The starting design is a helical minibinder of 75 residues, and its target is a DUF4426 domain-containing protein from Aliidiomarina.

Target sequence: MGAYTQLIARGLFMTLMLFAATVSAQQTAQVQGGQFERLGSWEVHYSAFPSSFLQPEVAQAYNLVRSRAQAVISISVLDQESKQSQRVAMSGYALNSLGQRKELNFRRITEGDALYYLSSIQHGNDDRYRFFITIRHGDNSEELRFTQTFYRN

Starting binder: SKVEEALEKLSELMEKNEGSMDSFTEYFEKFSEEELIELLKQKDPFIRFLFAIISGGSGSPKIKKVLEEYRKSKQ

Predicted starting complex, target first:
């Protein structure tokens, strides 16, 4: 119970949700790390960051493009009780501020017993994206939704 | 908690460091090996990703050593 309370009461989640609700430009950028949602029996962690944060060798190993106009979306799906990484099917799309649909292609990355699902998206400056990501395993299906604004530096 | 403190600091670095991955490595370098092992045992996906996938590729001897030790412990 204490671990669940600390994970649920994580200040970054509540603070980031409050920031995302109040300021679209700066506070949306602060939503990029340490976020999760409880979806069915899963705890789904998600983050977005500039692809230029990756060292060239890391980006090459994962077939990701390093650029100021590219962001990486990273998703980790955990069993809510055991906290073990779950192998899932993942698909989705994003809508930019003009409502244009961009399909997401996810690549699974393995790190020890952890699994991460990475996708990238090309973006402009001050470019607000709404994400719609479907996560499936067997008969279980859940949808992760979040908003992220990207900036070109 | 130490996890929450790390999450706040790493999120701040992510927001402020345009195109720089060295700041995550520099942050982790401030910890002792024991502190890093303890932090990784909390199994936070964001901290683990930054440590293993971003900073683990930096060539830092301390981070490489901690990763090898953490992986041997069966996490």
């Amino acid at each position: 119970m204490g671990a669940y309370t600390q994970l649920i009461a994580r200040g970054l989640f509540m603070t980031l949700m409050l920031f995302a609700a109040t300021v679209s430009a700066q506070q949306t950028a602060q939503v990029q790390g340490g976020q999760f949602e409880r979806l069915g029996s899963w705890e789904v962690h998600y983050s977005a960051f500039p692809s230029s944060f990756l060292q060239p060798e890391v980006a090459q190993a994962y077939n990701l493009v390093r650029s100021r106009a590219q962001a990486v979306i990273s998703i980790s799906v955990l069993d809510q009780e055991s906290k073990q990484s779950q192998r899932v099917a993942m698909s989705g799309y994003a809508l930019n501020s003009l409502g244009q649909r961009k399909e997401l292609n996810f690549r699974r990355i393995t790190e020890g017993d952890a699994l991460y699902y990475l996708s990238s998206i090309q973006h402009g400056n001050d470019d607000r994206y709404r994400f719609f990501i479907t996560i499936r395993h067997g008969d279980n299906s859940e949808e992760l939704r979040f908003t992220q604004t990207f900036y070109r530096n | 908690s130490k996890v929450e403190e790390a999450l706040e600091k790493l999120s701040e670095l992510m927001e402020k460091n345009e195109g720089s991955m060295d700041s995550f490595t520099e942050y982790f370098e401030k910890f002792s090996e024991e502190e890093l092992i303890e932090l990784l045992k909390q199994k936070d996906p964001f901290i683990r990703f930054l440590f293993a996938i971003i900073s683990g590729g930096s060539g830092s001897p301390k981070i490489k050593k901690v990763l090898e030790e953490y992986r041997k412990s069966k996490q």

Every structure here is computed rather than measured, and each outcome reflects how a prediction model scores the interface.

The binder lays its fourth helix across the target's strands. Its Pro45 rests on the target's His45 and Leu78, and its Phe46 covers Gly33, Gly34 and Ser47. The binder's Phe49 nestles among the target's own Phe49, Ser74, Tyr116 and Leu118. Along one edge, the binder's Arg48 and Arg71 form salt bridges with the target's Asp113 and Glu111, respectively, while the binder's Met14 and Phe24 meet the target's Phe53. Each new design is compared with the parent, the best design so far, and all mutations are in the binder.

The first design, E4A/L7A/R48E, scores far below the parent, and the model cannot place it with confidence. The binder's Glu4 and Leu7, in the first helix, had little to do with the target. Its Arg48, however, paired with the target's Asp113 and donated a hydrogen bond to the backbone of Glu111. Glutamate can do neither and brings negative charge to an acidic patch, making it the likeliest culprit.

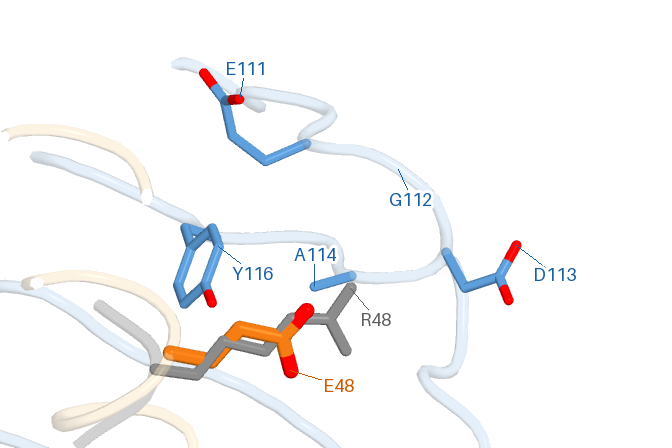
R48E beside the target's Glu111 and Asp113, with the old side chain in gray, the new one in orange and target residues in blue. The close-ups each come from a single predicted structure, whose polar contacts are dashed; only those that persist from model to model count as bonds in the text.

E18T/G19E/I53T is far inferior by the score. The binder's Ile53, on the fourth helix, leaned against the target's Tyr62 and Glu111. The smaller, more polar threonine only grazes Tyr62 and its surroundings, and the binder moves. Lost nonpolar contact is a plausible cause, although replacing the flexible Gly19 in a binder loop could also matter.

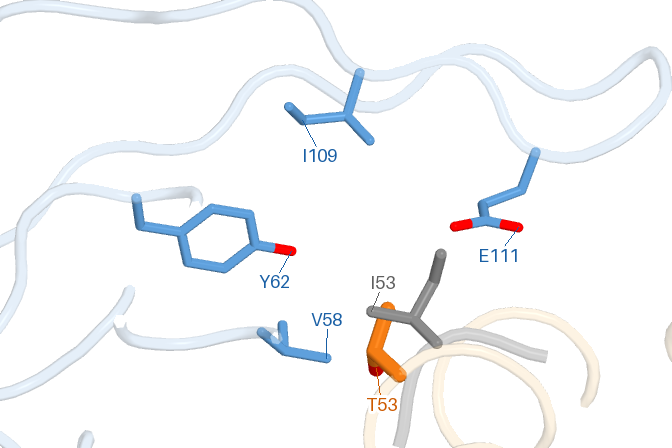
I53T with the target's Val58, Tyr62, Ile109 and Glu111.

S20T/P45Q/F46L scores below the parent. The binder's Gln45 keeps proline's contacts with the target's His45 and Leu78 and adds a hydrogen bond to Ser76, but the backbone bond to Tyr116 goes. Leu46 still covers the target's two glycines without reaching Ser47, and Thr20 is as marginal as the serine was. The binder also slips from several contacts with the target's Glu111, which one new hydrogen bond apparently cannot offset.

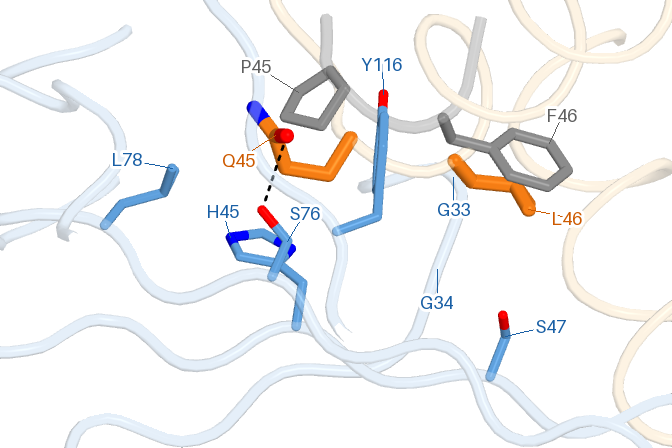
P45Q and F46L near the target's Gly33, Gly34, His45, Ser76 and Leu78.

With E15Q/F46N, the design is inferior by the score. The binder's Glu15 hardly reached the target, whereas its Phe46 lay over Gly33 and Gly34. Glycines leave the backbone exposed, a good surface for a flat ring. Asparagine trades that coverage for a hydrogen bond to the backbone of the target's Tyr46, seemingly a poor exchange.

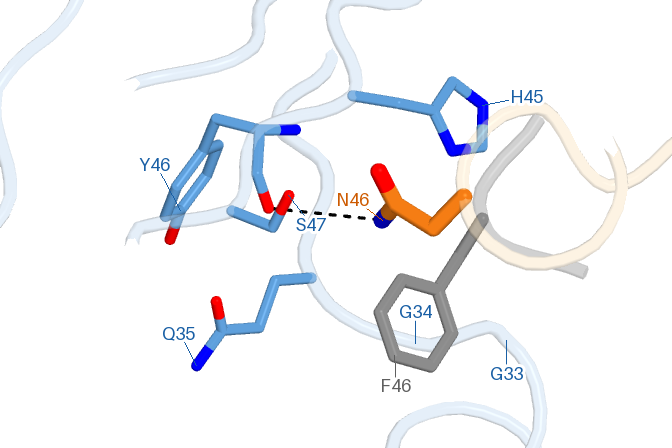
F46N with the target's Gly33, Gly34, Tyr46 and Ser47.

L7A/E8K, two mutations in the first helix, also scores below the parent. The binder's Leu7 only brushed the target's Arg10, and neither new residue makes a steady contact. Even so, the binder settles differently, and its Arg48 and Ile53 lose contacts with the target's Glu111. The local contacts do not explain this. The milder loss does suggest that L7A alone was not behind the first design's collapse.

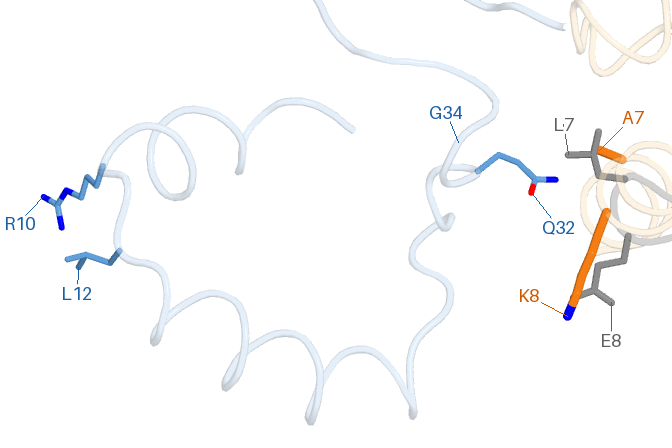
L7A and E8K with the target's Arg10, Leu12, Gln32 and Gly34.

A52M/G59L comes out inferior by the score. On the fourth helix, Met52 touches the target's Glu111 just as alanine did, so the extra length finds no new partner here. Leu59, in the following loop, only skims the target's Gln55. The binder shifts and its Ile53 leaves Glu111, with little gained in return.

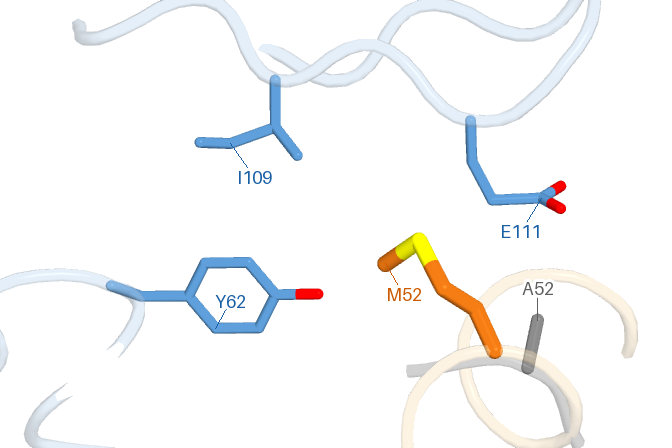
A52M beside the target's Tyr62, Ile109 and Glu111.

M14Y/P45L/S58T scores far below the parent and yields no reliable binding position. The binder's Met14 fitted against the target's Phe49 and Phe53, where a rigid tyrosine may be harder to accommodate. Leucine at 45 removes a proline well suited to the start of the fourth helix. Either could be responsible, while the binder's Ser58 had only a faint contact to lose.

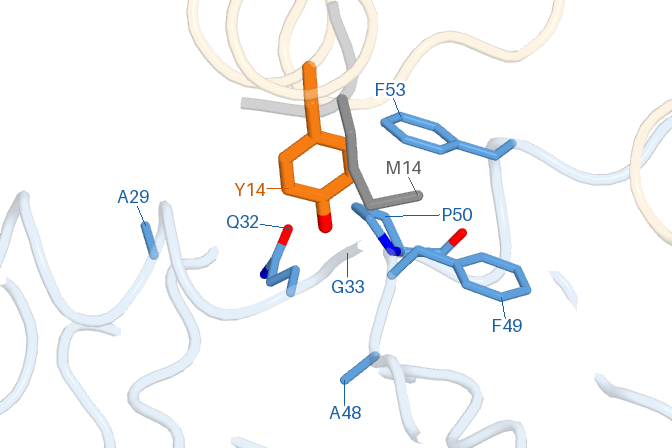
M14Y laid onto the parent's pose, near the target's Phe49, Pro50 and Phe53.

S1N/P45I/F49V is far inferior by the score, again without a trustworthy arrangement of the two chains. The binder's Ser1 had no steady contact, but the other mutations strike the middle of the interface. Valine is probably too short to fill the space between the target's Phe49, Tyr116 and Leu118, and both it and isoleucine branch close to the backbone, which helices tend to dislike.

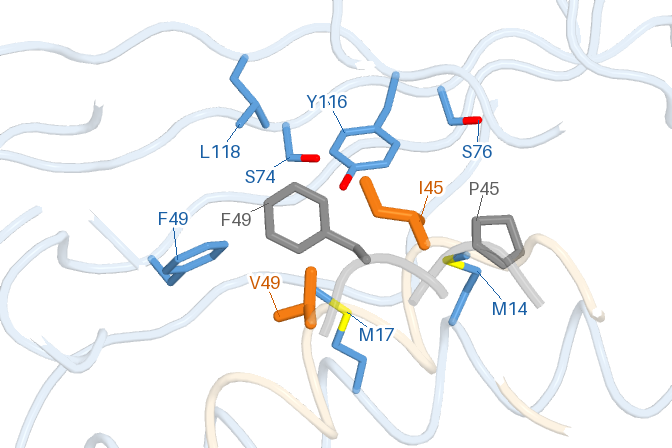
P45I and F49V with the target's Phe49, Ser74, Tyr116 and Leu118.

For S1H/M21S/D44L, the score falls below the parent's. The binder's Asp44, just before the fourth helix, formed a salt bridge with the target's Arg10, which leucine cannot keep. In the second helix, Ser21 gives up methionine's contact with the target's Gln55 and makes a backbone hydrogen bond to Phe53. His1 makes no steady contact, so the other two mutations are the likelier causes.

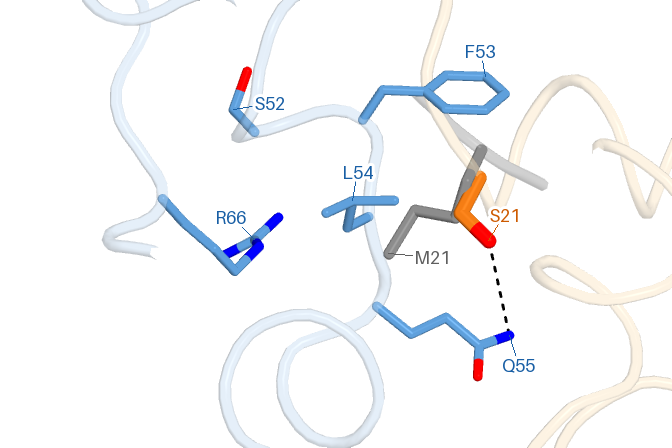
M21S near the target's Phe53, Leu54 and Gln55.

E18K/G19S, in the loop after the first helix, is inferior by the score. The binder's Ser19 gains a backbone hydrogen bond with the target's Phe53, and Lys18 just reaches Pro50. Meanwhile the binder's Ile53 leaves the target's Glu111 and picks up Val58. These contacts offer no clear explanation, though the loop may prefer glycine's flexibility.

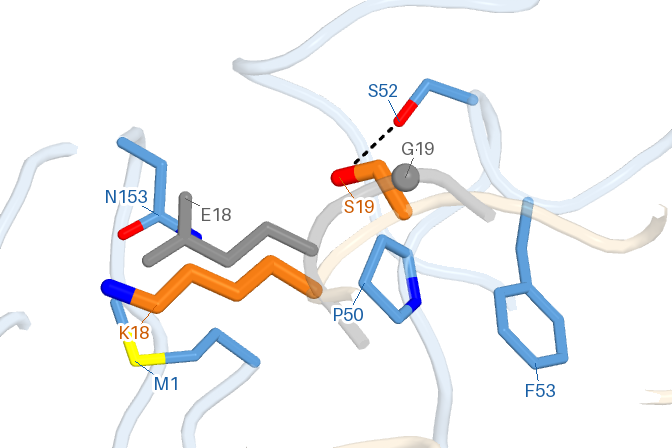
G19S and E18K with the target's Pro50, Ser52 and Phe53.

N17G/A52M scores above the parent. This time the binder's Met52 reaches the target's Ile109 and Tyr116 as well as Glu111, a good use of a long, flexible, nonpolar side chain. Gly17, in a binder loop, makes a backbone hydrogen bond to the target's Thr28. The binder resettles, its Met14 leaving the target's Phe49 and Phe53 and joining its Phe24 against Val31. Since A52M also appeared in a losing design, its value seems to depend on its company. Both mutations carry forward in the new parent.

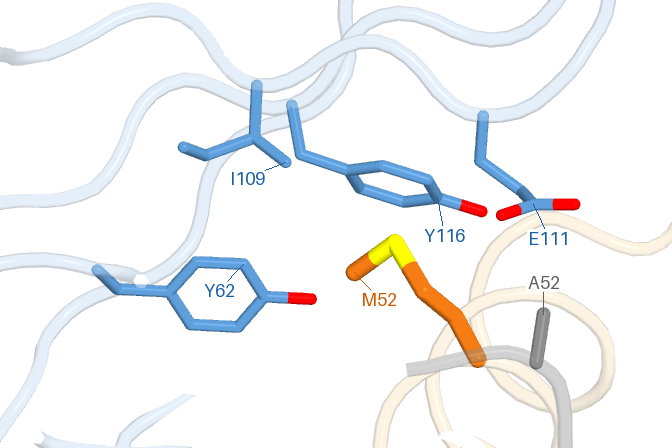
A52M with the target's Tyr62, Ile109, Glu111 and Tyr116.

L50K/R71N scores far below this parent, and its placement is uncertain. The binder's Leu50, on the fourth helix, touched the target's Phe53, while Arg71, on the fifth, paired with Glu111. Putting a charge into a nonpolar contact and removing a salt bridge could each do harm, and this design cannot separate the two.

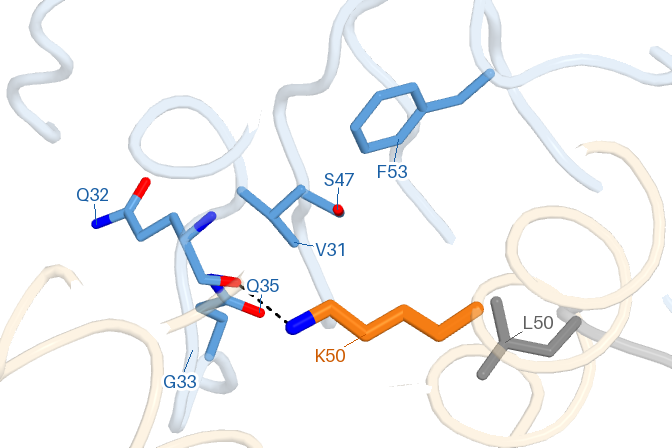
L50K near the target's Val31, Gly33 and Phe53.

F46I/F49L is far inferior by the score, with no convincing docked structure. Both replacements remain hydrophobic, but they lack the broad rings that covered the target's glycine pair and lay against its Phe49 and Tyr116. Size and shape appear to matter here beyond simple greasiness.

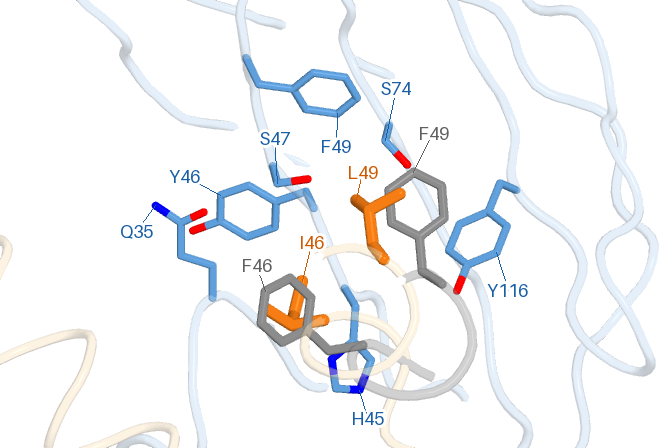
F49L and F46I with the target's His45, Ser47, Phe49 and Tyr116.

M21F/F46V/R48L lands far below the parent. The binder's Val46 leaves the target's glycines and scarcely reaches His45. Leu48 touches the target's Glu111 but cannot supply arginine's hydrogen bond or its salt bridge to Asp113. The binder's residue 21 switches from the target's Phe53 to Gln55, and the contacts between its Met14 and the target's Val31 and Gln32 vanish. The damage probably has several sources.

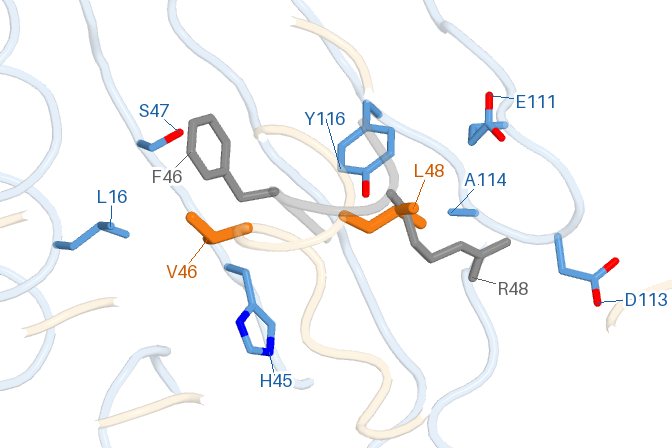
F46V and R48L with the target's His45, Ser47, Glu111 and Asp113.

By the score, P45Q/G57N/R71D is far inferior. The binder's Gln45 again bonds to the target's Ser76 and loses the backbone bond to Tyr116, while Asn57, in a loop, gains contact with Val58. Asp71 replaces the salt bridge to the target's Glu111 with a negative charge close to Asp113. That repulsion likely contributes, even though the binder's Lys74 now pairs with Asp113.

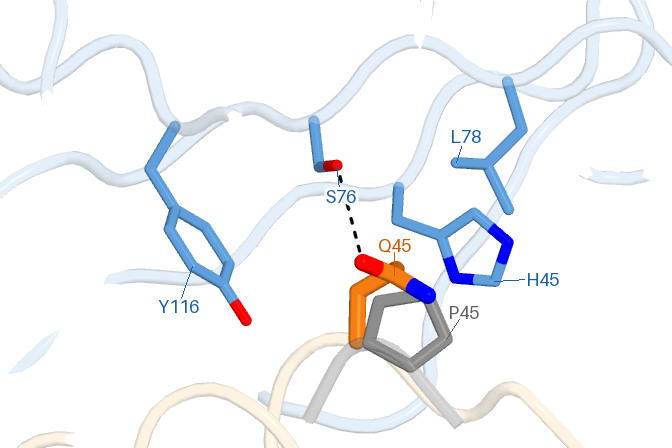
P45Q among the target's His45, Ser76, Leu78 and Tyr116.

F46N/F49M scores far below the parent. The binder's Asn46 makes hydrogen bonds to the target's Ser47 and the backbone of Tyr46, but uncovers the glycines. Met49 retains only Tyr116 of the ring's target partners and loses the backbone bond to it. Added polar bonds again seem a poor substitute for aromatic surface.

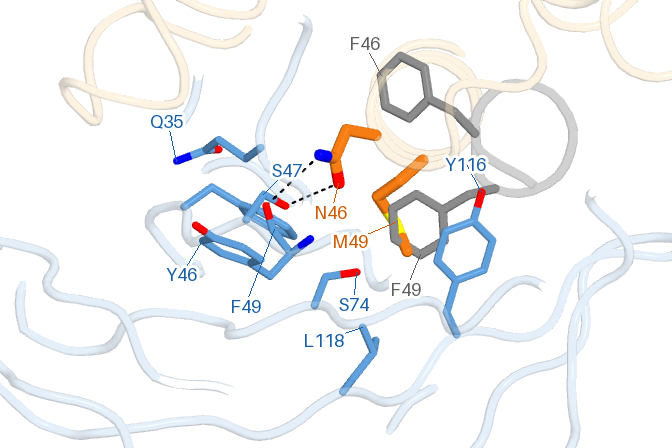
F49M and F46N with the target's Tyr46, Ser47, Phe49 and Tyr116.

I53L/G59L/K74R is superior by the score. The binder's Ile53 touched the target's Phe53, Leu54 and Val58. Leucine keeps only Leu54, but its backbone now bonds to Gln55. The binder's Leu59 rests against that same glutamine, and the backbones of Leu59 and Ile54 bond to it too. Arg74 has no steady target contact.

The binder holds its overall position, and the new grip on Gln55 plausibly outweighs a few lost contacts, including the one between its Met52 and the target's Tyr116. No mutation can take sole credit, and G59L was earlier part of a losing pair. All three pass into the new parent.

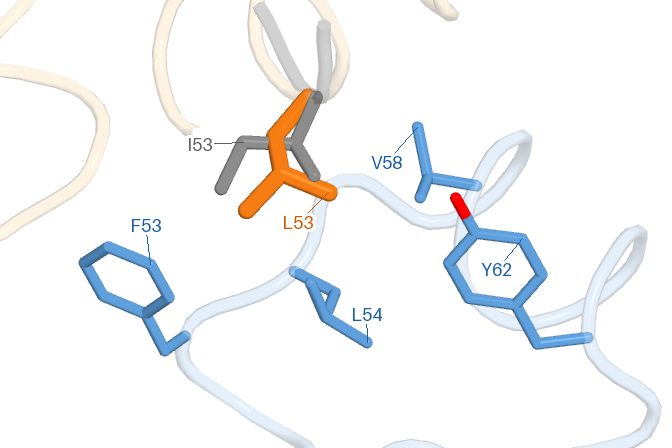
I53L with the target's Phe53, Leu54, Val58 and Tyr62.

F46N/F49L is far inferior to this parent by the score. The binder's Asn46 exchanges the target's glycine pair for a hydrogen bond to Ser47. Leu49 holds on to the target's Tyr116 but no longer reaches Phe49 or Ser74. The binder moves, pulling its Met14 off the target's Val31, Gln32 and Gly33, so the two rings may also help position the first helix.

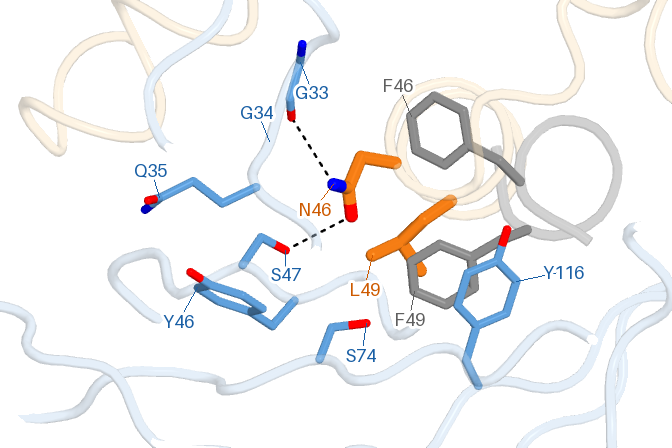
F49L and F46N near the target's Gly33, Gly34, Ser47, Ser74 and Tyr116.

E15Q/L39M scores below the parent. Neither position, in the binder's first and third helices, has a steady target contact before or after. An effect on the binder's own fold or charge is possible, but the interface contacts give no answer.

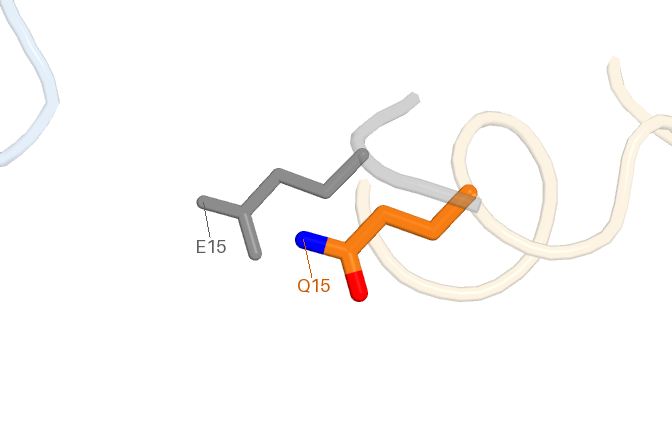
E15Q, with no target residue close enough to be drawn.

The best design overall carries N17G/A52M/I53L/G59L/K74R. It scores far above the starting design, and its interface is predicted with confidence.

Final binder: SKVEEALEKLSELMEKGEGSMDSFTEYFEKFSEEELIELLKQKDPFIRFLFMLISGGSLSPKIKKVLEEYRKSRQ

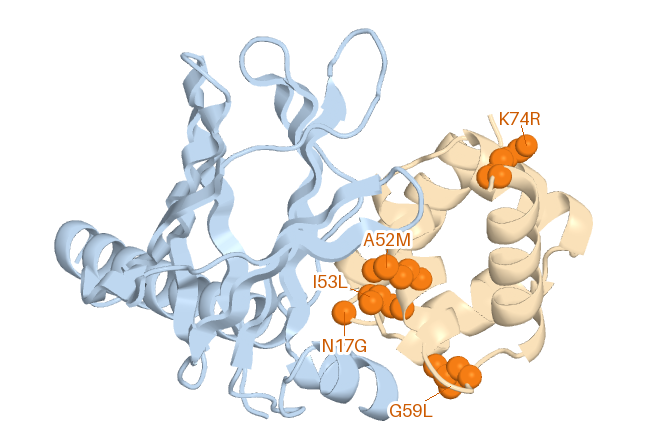
The final complex, with the target in pale blue, the binder in pale orange and side chains that differ from the start as orange spheres.

For this target, the predictions favor an interface built around the binder's fourth helix. It needs a compact proline at 45 against the target's His45 and Leu78, a flat phenylalanine at 46 over Gly33 and Gly34, and another at 49 among Phe49, Ser74 and Tyr116. Every design that replaced one of these scored lower, though always with more than one mutation. The target's acidic Glu111 and Asp113 call for positive partners, supplied by the binder's Arg48, Arg71 and, in the final model, Lys43.

Around that core, the predictions favor nonpolar side chains: the binder's Met52 against the target's Ile109, Leu53 against Leu54, and Met14, Met21 and Phe24 across the patch formed by Val31 and Phe53. The end of the fourth helix and the following loop offer backbone hydrogen bonds to the target's Gln55, with the binder's Leu59 alongside. These gains came in combinations and are best kept together. The changes to avoid are acidic or neutral replacements for the two arginines, smaller or polar substitutes for the two central rings, and trades of broad nonpolar contact for an isolated hydrogen bond.